Designing a minibinder against RecX

This site on the regulatory protein RecX from Hymenobacteraceae poses a mixed chemical problem: nonpolar side chains lie among acidic and basic ones, across helices and loops. A binder must cover that surface while compensating the polar groups it takes out of water.

Target sequence: MHEPKKKKNYTKKEALIKIAAYCAYQERNHQEVRSKLFSYGLDPDEVDEIIIQLSGEKLLDEERYAKSYVRGKYSLKRWGRRKILQGLKAQGISDYCIRQGMKEIDPEVYDENLKYLLEKKARTEKEKNPMLRKQKLAYYLMSKGYENDLIQDALKNQES

Starting design, a 65-residue minibinder: MDESEILIMLYKKLFKKREKPEKAYNYYKANGSNGEELKEAKKALKIFKIEVKILQKFAKKILKQ

Folding the sequences together gives this model.
């Protein structure tokens, strides 16, 4: 009569192998791994046991994930610290691991990223009123997550 | 050492291959490089992902038994 639409249940051993591949392919956070293991049909005790084993094997590591996230966003997306922080918090990363991840930021490169984004945006900003122009540029940089004092310093130097 | 222990060891070895080319890619991509170093980093990451996929196919065959 009714055939259940059940997904294939994996044994704990099968799930361990599948999740090891998942972690090896890309840095994963604990939330992602836990959700993936539940999707395999495992119960909470099985999930906890596998997470402990992955951590012992160093296939899963919250601090390493945070560092990789910071490096990618700061280098490739040129995000400011506030935006990176919000992203890590949204993924459930602890305050300690966020602080360790932020150490990946080189202050000189960070300042260069800010200046790069400012110069790029300024070339396409059409506002003619000087005060409104500065406000629009500052808003853009704030939306990229940069600190206001750094933004104001960069805007001053551009005027010279 | 059983099959699952061997597979975990192999994934650990593959995982360790990712870091160096990933850091190189991030560095050269951010600096706007189109040079040989960026191309080498991209190729290494592509090969790495292929290697993970191959090991996954092998593991599926073992688990079917």
């Amino acid at each position: 009569m009714h055939e259940p639409k059940k997904k294939k249940n994996y044994t704990k051993k099968e799930a361990l192998i599948k999740i090891a591949a998942y972690c090896a392919y890309q840095e994963r956070n604990h939330q992602e791994v836990r959700s993936k293991l539940f999707s395999y049909g495992l119960d909470p005790d099985e999930v906890d046991e596998i997470i402990i084993q992955l951590s012992g094997e160093k296939l899963l590591d919250e601090e390493r994930y945070a560092k990789s996230y910071v490096r990618g966003k700061y280098s490739l997306k040129r995000w400011g610290r506030r935006k990176i922080l919000q992203g890590l918090k949204a993924q459930g990363i602890s305050d300690y691991c966020i602080r360790q991840g932020m150490k990946e930021i080189d202050p000189e490169v960070y300042d260069e990223n800010l200046k790069y984004l400012l110069e790029k945006k300024a070339r396409t900003e059409k506002e003619k009123n000087p005060m409104l122009r500065k406000q629009k540029l500052a808003y853009y940089l704030m939306s990229k997550g940069y600190e206001n004092d750094l933004i104001q310093d960069a805007l001053k130097n551009q005027e010279s | 050492m059983d099959e699952s222990e061997i597979l975990i060891m192999l994934y650990k070895k593959l995982f360790k291959k990712r870091e160096k080319p990933e850091k190189a890619y991030n560095y050269y991509k951010a600096n706007g490089s189109n040079g040989e170093e960026l191309k080498e980093a991209k190729k290494a990451l592509k090969i790495f992902k292929i290697e993970v996929k191959i090991l996954q196919k092998f593991a599926k065959k073992i688990l079917k038994q």

All structures here, and all verdicts on binding, are computed rather than measured. Each trial starts from the best design so far and is compared with it. Changed residues belong to the binder, and the partners they touch belong to RecX. Changed positions up to 31 lie in the binder's first helix, the rest in its second.

Q: Arg18 hydrogen-bonds to the backbone of Cys23 and Ala24 and forms a salt bridge with Glu27, while Lys49 rests on target Tyr25. Is the binder improved by changing both arginine 18 and lysine 49 to phenylalanine?

A: It appears not; predicted binding worsens greatly. No reliable complex emerges, possibly because phenylalanine cannot supply arginine's charge or hydrogen bonds.

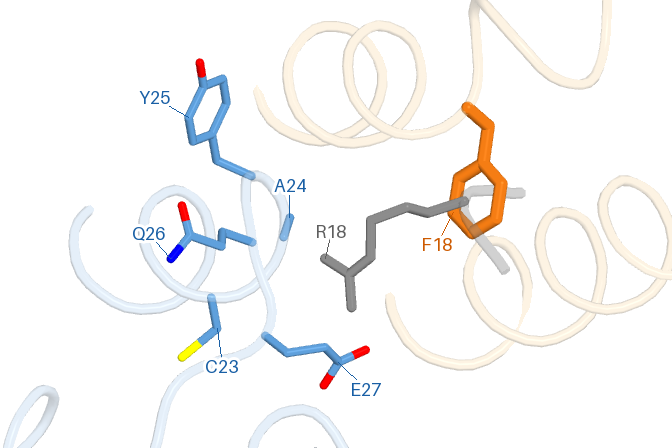
Arginine 18 to phenylalanine, with the old side chain gray, the new one orange and target residues Cys23 through Glu27 blue. Each close-up shows one of several predicted models, with close polar atoms joined by dashes; the discussion ignores those that don't recur across predictions.

Q: Ser4 touches Lys13 and Ile17, Leu7 touches Ile17, and Tyr11 covers Ala20, Ala21 and Ala24. Does a variant with serine 4 to asparagine, leucine 7 to tyrosine and tyrosine 11 to arginine outperform the starting design?

A: No, it is predicted to underperform badly, and its placement is uncertain. Burying a charge against alanines is a plausible cost.

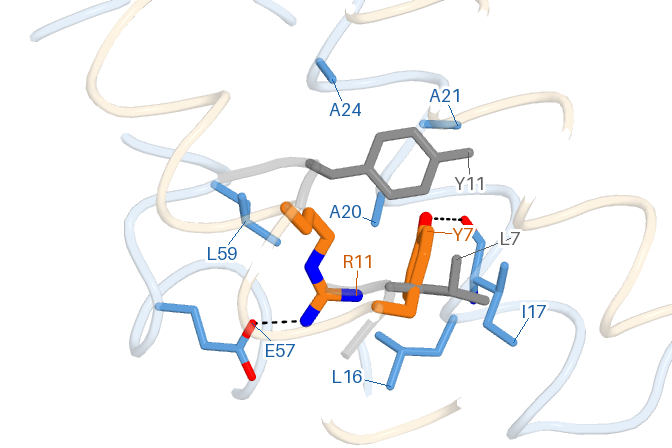
Tyrosine 11 to arginine and leucine 7 to tyrosine, near target Ile17, Ala20, Ala21 and Ala24.

Q: Lys12 pairs with Glu57 and touches Leu59, and Lys53 lies against target Tyr25. How does changing both lysine 12 and lysine 53 to arginine affect the binder?

A: It probably underperforms in predicted binding. Arg12 keeps the salt bridge but leaves Leu59, and Arg53 finds no lasting partner. Preserving charge apparently does not preserve packing.

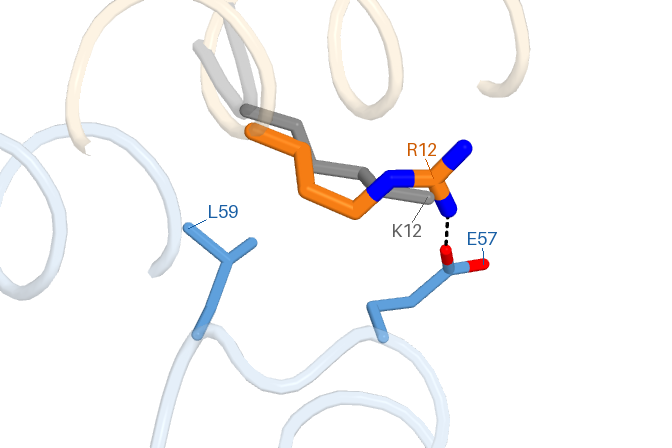
Lysine 12 to arginine, beside target Glu57 and Leu59.

Q: Phe15 sits against Ala24, Leu59 and Arg64, while Asn31 has no regular partner. Is binding gained or reduced with phenylalanine 15 to asparagine and asparagine 31 to arginine?

A: Gained, by prediction, and both changes carry forward. Asn15 still touches Ala24 and Leu59 and adds a hydrogen bond to the Lys58 backbone, while Arg31 grazes Val109. Binder Glu19 and Glu22 now pair with Arg71, and Glu22 hydrogen-bonds to Ser68. These polar links may explain the gain, though neither change is tested alone.

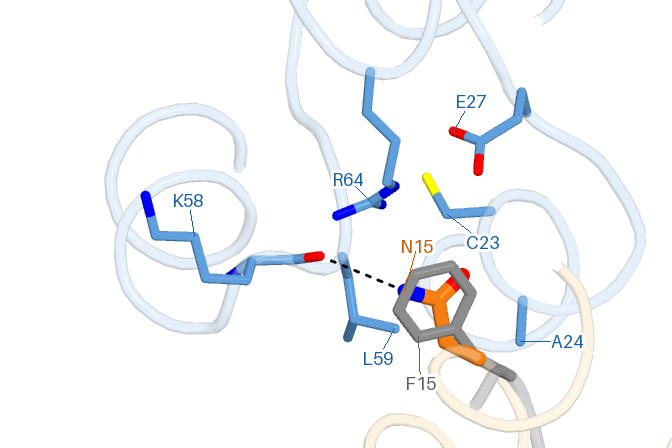
Phenylalanine 15 to asparagine, among target Ala24, Lys58, Leu59 and Arg64.

Q: Ser4 now touches only Lys13, and Arg18 holds Glu27 and the Cys23 and Ala24 backbone. Is the binder improved by serine 4 to glutamate and arginine 18 to tyrosine?

A: It appears not; computed binding falls sharply. Glu4 reaches Lys13, Leu16 and Ile17, but Tyr18 merely leans on Glu27. Losing arginine's salt bridge and hydrogen bonds likely outweighs the added packing.

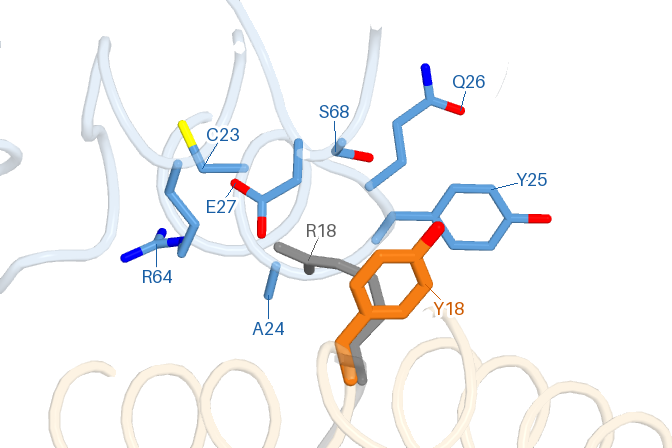
Arginine 18 to tyrosine, near target Cys23, Ala24 and Glu27.

Q: Arg18 bonds to Glu27 and the nearby backbone, Arg31 brushes Val109, and Gln56 touches Ala21. Does changing arginine 18, arginine 31 and glutamine 56 all to leucine outperform the best design so far?

A: No, it is modelled as far weaker, with no dependable bound arrangement. Leucine's inability to make polar bonds at position 18 probably contributes.

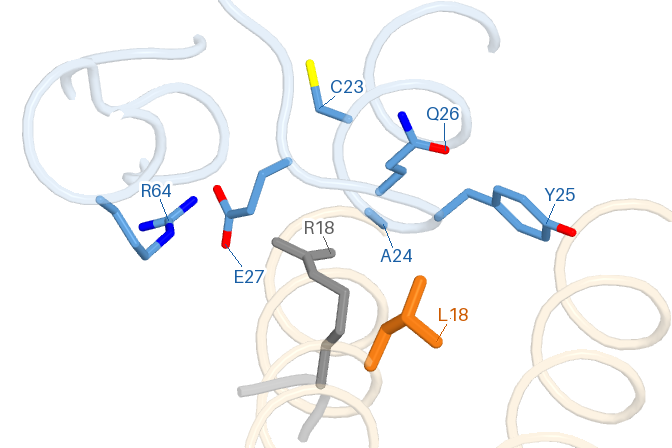
Arginine 18 to leucine, overlaid on the earlier design's pose near target Cys23, Ala24 and Glu27.

Q: Ile8 meets Leu16, Ile17 and Glu57, Lys12 pairs with Glu57, and Asn15 bonds to the Lys58 backbone. How do isoleucine 8 to threonine, lysine 12 to glutamine and asparagine 15 to tyrosine affect the binder?

A: It is expected to underperform severely and cannot be placed with confidence. Reduced nonpolar surface, a missing charge and extra bulk at position 15 could each matter.

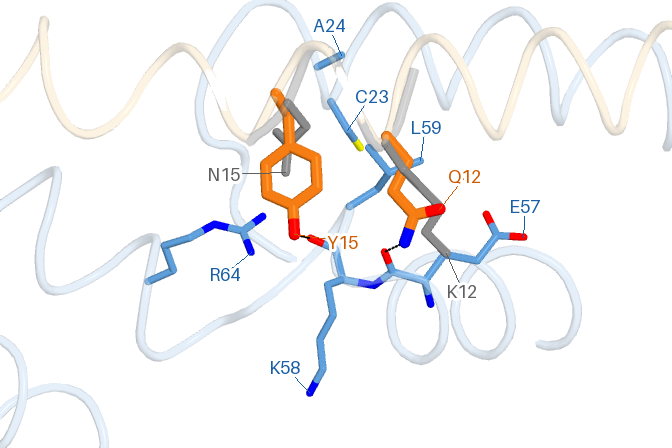
Asparagine 15 to tyrosine and lysine 12 to glutamine, beside target Glu57, Lys58 and Leu59.

Q: Tyr11 covers Ala20, Ala21 and Ala24, and Lys49 rests on target Tyr25. Is binding gained or reduced with tyrosine 11 to alanine and lysine 49 to phenylalanine?

A: Reduced, according to the prediction. Phe49 stays on Tyr25, while Ala11 touches Ala20 and Leu59 but not Ala21 or Ala24. A methyl group probably covers too little of this patch.

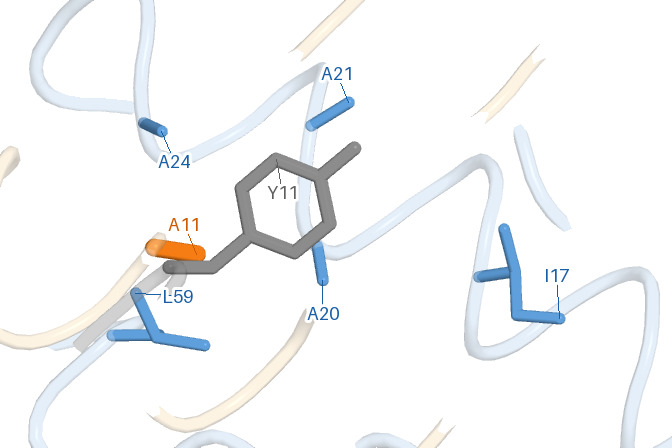
Tyrosine 11 to alanine, facing target Ala20, Ala21, Ala24 and Leu59.

Q: Ser4 touches Lys13, and Lys23 lies against the similarly charged Arg71. Is the binder improved by serine 4 to isoleucine and lysine 23 to aspartate?

A: It appears not; predicted binding is about the same, and neither change is kept. Ile4 adds contact with Ile17, and Asp23 forms a salt bridge with Arg71. However, binder Ile8 loses Ile17 and Asn15 loses Lys58 and Leu59, so gains and losses may cancel.

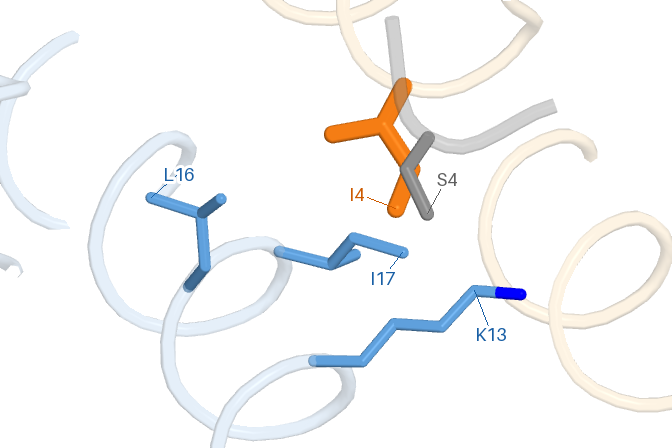
Serine 4 to isoleucine, near target Lys13, Leu16 and Ile17.

Q: Tyr11 lies over the target's alanine patch, Ala30 touches Ser75, and Lys53 touches target Tyr25. Does a variant with tyrosine 11 to glutamine, alanine 30 to serine and lysine 53 to phenylalanine outperform the best design so far?

A: No, its computed binding is much poorer, and no trustworthy complex results. Flexible, polar glutamine may be a poor cover for the alanines.

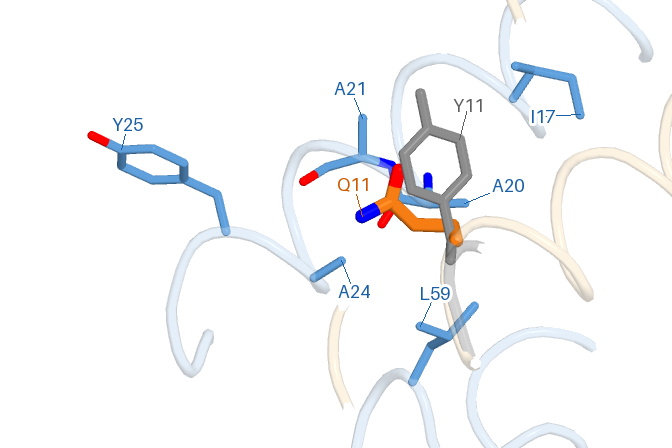
Tyrosine 11 to glutamine, overlaid on the earlier design's pose near target Ala20, Ala21 and Ala24.

Q: Ile8 meets Leu16, Ile17 and Glu57, while Asn26 touches Leu76 and the binder's own Tyr25 just grazes it. How do isoleucine 8 to phenylalanine, tyrosine 25 to isoleucine and asparagine 26 to phenylalanine affect the binder?

A: It is predicted to outperform the best design so far, and all three changes carry forward. Phe8 keeps the old partners and adds Ala20 and Leu59, and Phe26 spreads over Arg71, Gly72 and Leu76. Ile25 makes no lasting contact, and binder Arg31 gains a salt bridge with Asp106. Broader packing by the rings is a likely explanation, although the contributions cannot be separated.

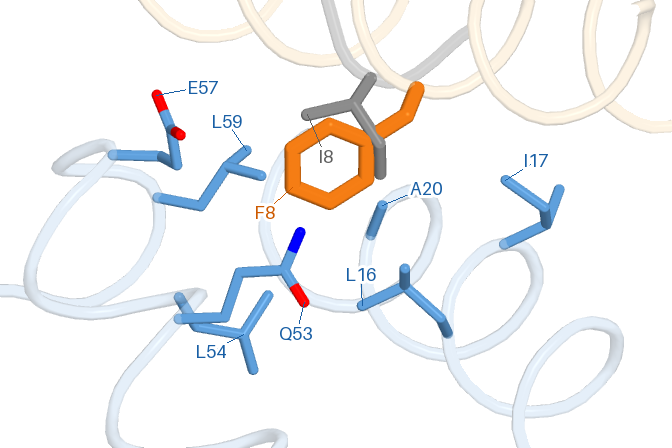
Isoleucine 8 to phenylalanine, among target Leu16, Ile17, Ala20, Glu57 and Leu59.

Q: Phe8 nestles among Leu16, Ile17 and Leu59, Tyr11 covers the alanines, and Lys29 touches Leu76. Is binding gained or reduced with phenylalanine 8 to glutamate, tyrosine 11 to leucine and lysine 29 to phenylalanine?

A: Greatly reduced, in the prediction, with no clear docking position. Putting a carboxylate among nonpolar groups and near acidic Glu57 is probably costly, as is losing the ring at position 11.

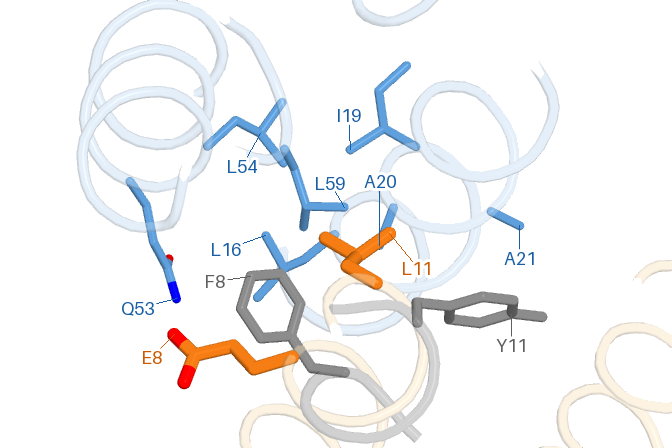
Phenylalanine 8 to glutamate and tyrosine 11 to leucine, overlaid on the earlier design's pose near target Leu16, Ala20 and Leu59.

Q: Tyr11 rests on the alanines, Ala30 on Ser75 and Val52 on target Tyr25. Is the binder improved by tyrosine 11 to phenylalanine, alanine 30 to tyrosine and valine 52 to isoleucine?

A: It appears not; modelled binding worsens greatly. Yet Phe11 adds Ile17, Tyr30 reaches Val109 and hydrogen-bonds to Asn113, and Ile52 adds Ala24. These contacts do not explain the result, though binder Glu22 and Arg31 losing their bonds to Ser68 and Asp106 may contribute.

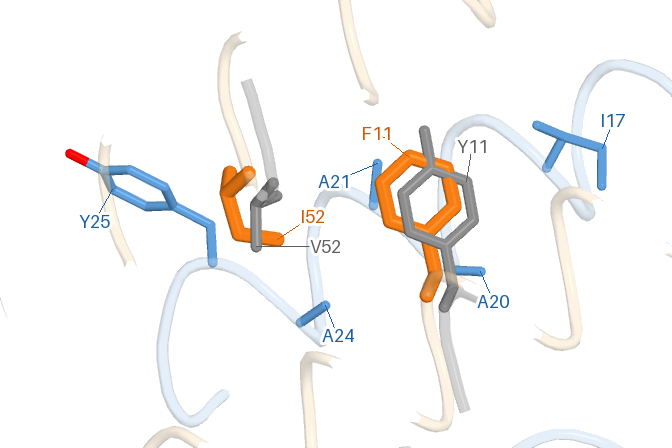
Tyrosine 11 to phenylalanine and valine 52 to isoleucine, beside target Ala20, Ala21, Ala24 and Tyr25.

Q: Phe8 touches Leu16, Ile17, Ala20, Glu57 and Leu59, Tyr11 covers the alanines, and Lys49 now also hydrogen-bonds to the backbone of target Tyr25. Does a variant with phenylalanine 8 to tyrosine, tyrosine 11 to tryptophan and lysine 49 to leucine outperform the best design so far?

A: No, it is predicted to fall far short. Both rings keep their partners, and Tyr8 even hydrogen-bonds to Glu57. Leu49 loses the backbone bond, however, and binder Lys53 and Gln56 leave Tyr25 and Ala21. The larger rings might displace the second helix.

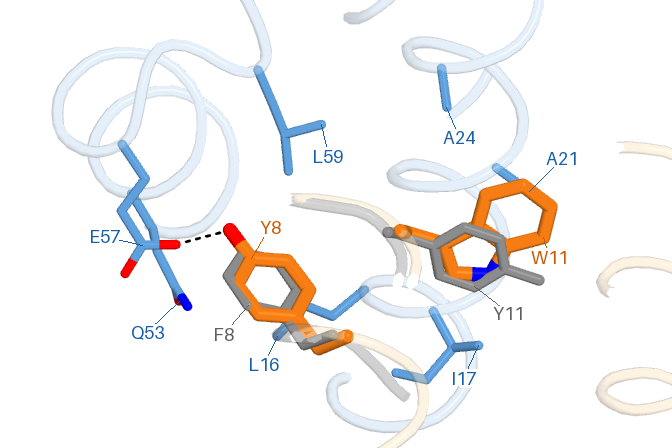
Phenylalanine 8 to tyrosine and tyrosine 11 to tryptophan, near target Ile17, Ala21, Ala24 and Glu57.

Q: Arg18 grips Glu27 and the nearby backbone, Glu22 hydrogen-bonds to Ser68, and Lys53 touches target Tyr25. How do arginine 18 to leucine, glutamate 22 to proline and lysine 53 to serine affect the binder?

A: It is expected to underperform by a wide margin, and its bound position is unresolved. Polar bonds are removed, and proline may also distort the first helix.

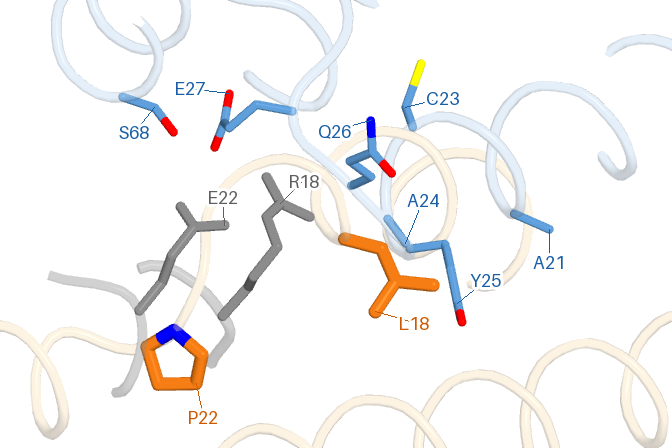
Arginine 18 to leucine and glutamate 22 to proline, overlaid on the earlier design's pose near target Cys23, Glu27 and Ser68.

Q: Asn15 bonds to the Lys58 backbone, Phe26 covers Arg71, Gly72 and Leu76, and Arg31 pairs with Asp106. Is binding gained or reduced with asparagine 15 to glutamine, phenylalanine 26 to isoleucine and arginine 31 to histidine?

A: Reduced, as computed. Gln15 bonds to the Leu59 backbone instead, Ile26 retains only Leu76, and His31 has no stable partner. The thinner contact at positions 26 and 31 is a plausible cause.

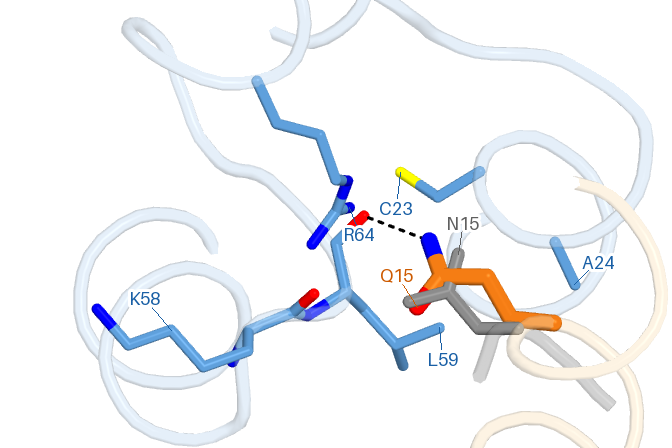
Asparagine 15 to glutamine, among target Ala24, Lys58 and Leu59.

Q: Arg18 links Cys23, Ala24 and Glu27, and Lys29 leans on Leu76. Is the binder improved by arginine 18 to tyrosine and lysine 29 to arginine?

A: It appears not; predicted binding drops steeply, leaving no credible complex. Tyrosine again seems unable to replace arginine's polar network.

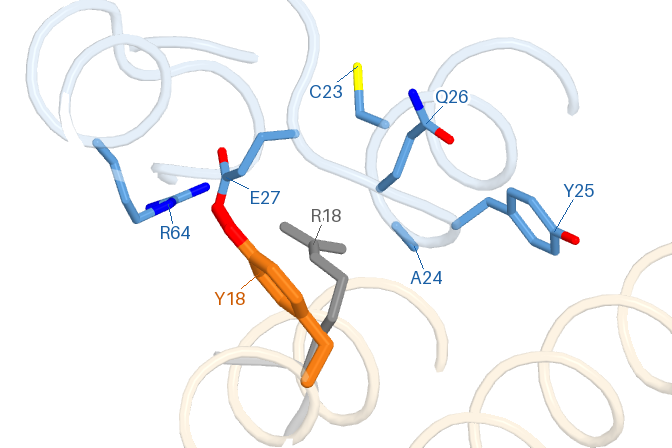
Arginine 18 to tyrosine, beside target Cys23 through Glu27 and Arg64.

Q: Arg18 holds those same partners, Ala59 has no regular contact, and Leu63 touches Ile17. Does a variant with arginine 18 to histidine, alanine 59 to isoleucine and leucine 63 to tyrosine outperform the best design so far?

A: No, it is modelled as much weaker and cannot be reliably positioned. Histidine, shorter and mostly neutral, probably cannot engage both the backbone and Glu27, though the other changes may share the blame.

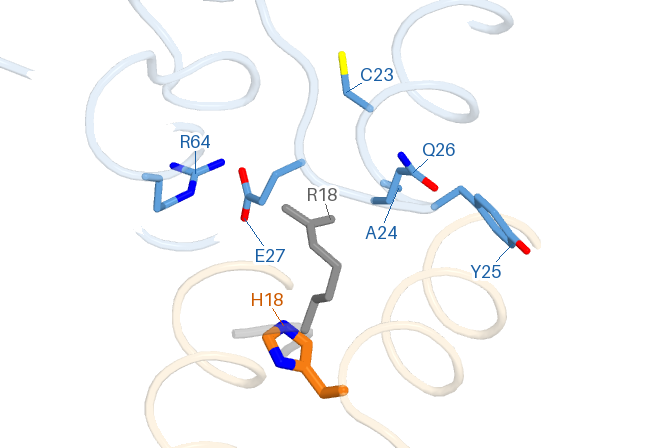
Arginine 18 to histidine, near target Cys23, Ala24 and Glu27.

The best design overall combines isoleucine 8 to phenylalanine, phenylalanine 15 to asparagine, tyrosine 25 to isoleucine, asparagine 26 to phenylalanine and asparagine 31 to arginine. It is predicted to bind far better than the start.

Final sequence: MDESEILFMLYKKLNKKREKPEKAIFYYKARGSNGEELKEAKKALKIFKIEVKILQKFAKKILKQ

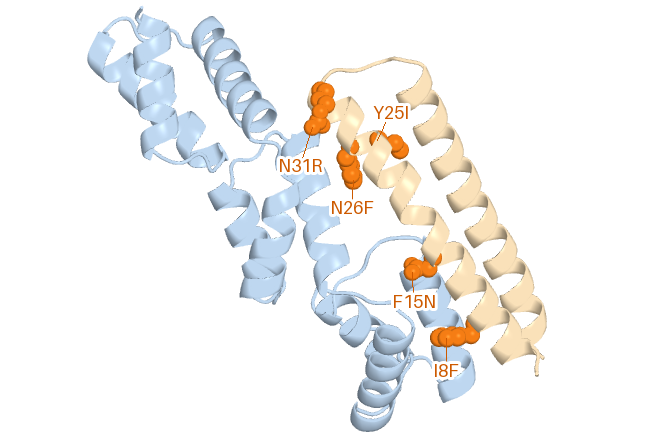
The final complex, with RecX pale blue, the binder pale orange and side chains that differ from the start as orange spheres.

Because every trial combines changes, the lessons for single positions are inferences. The predictions most consistently favor keeping binder Arg18, bonded to Glu27 and the Cys23 and Ala24 backbone, and binder Tyr11, over Ala20, Ala21 and Ala24. Every variant replacing either fares worse.

Along the same helix, they favor phenylalanine at 8 between Leu16 and Leu59, lysine at 12 beside Glu57, and a short hydrogen-bonding amide at 15. Farther along, they favor an aromatic ring at 26 over Gly72 and Leu76, and arginine at 31 near Asp106. On the second helix, they favor retaining Lys49, Val52 and Lys53 against target Tyr25.

The predictions argue against charges at 8 or 11, enlarging both of those rings together, and proline within the first helix. They also caution against adding local contacts at the expense of existing ones elsewhere along the interface.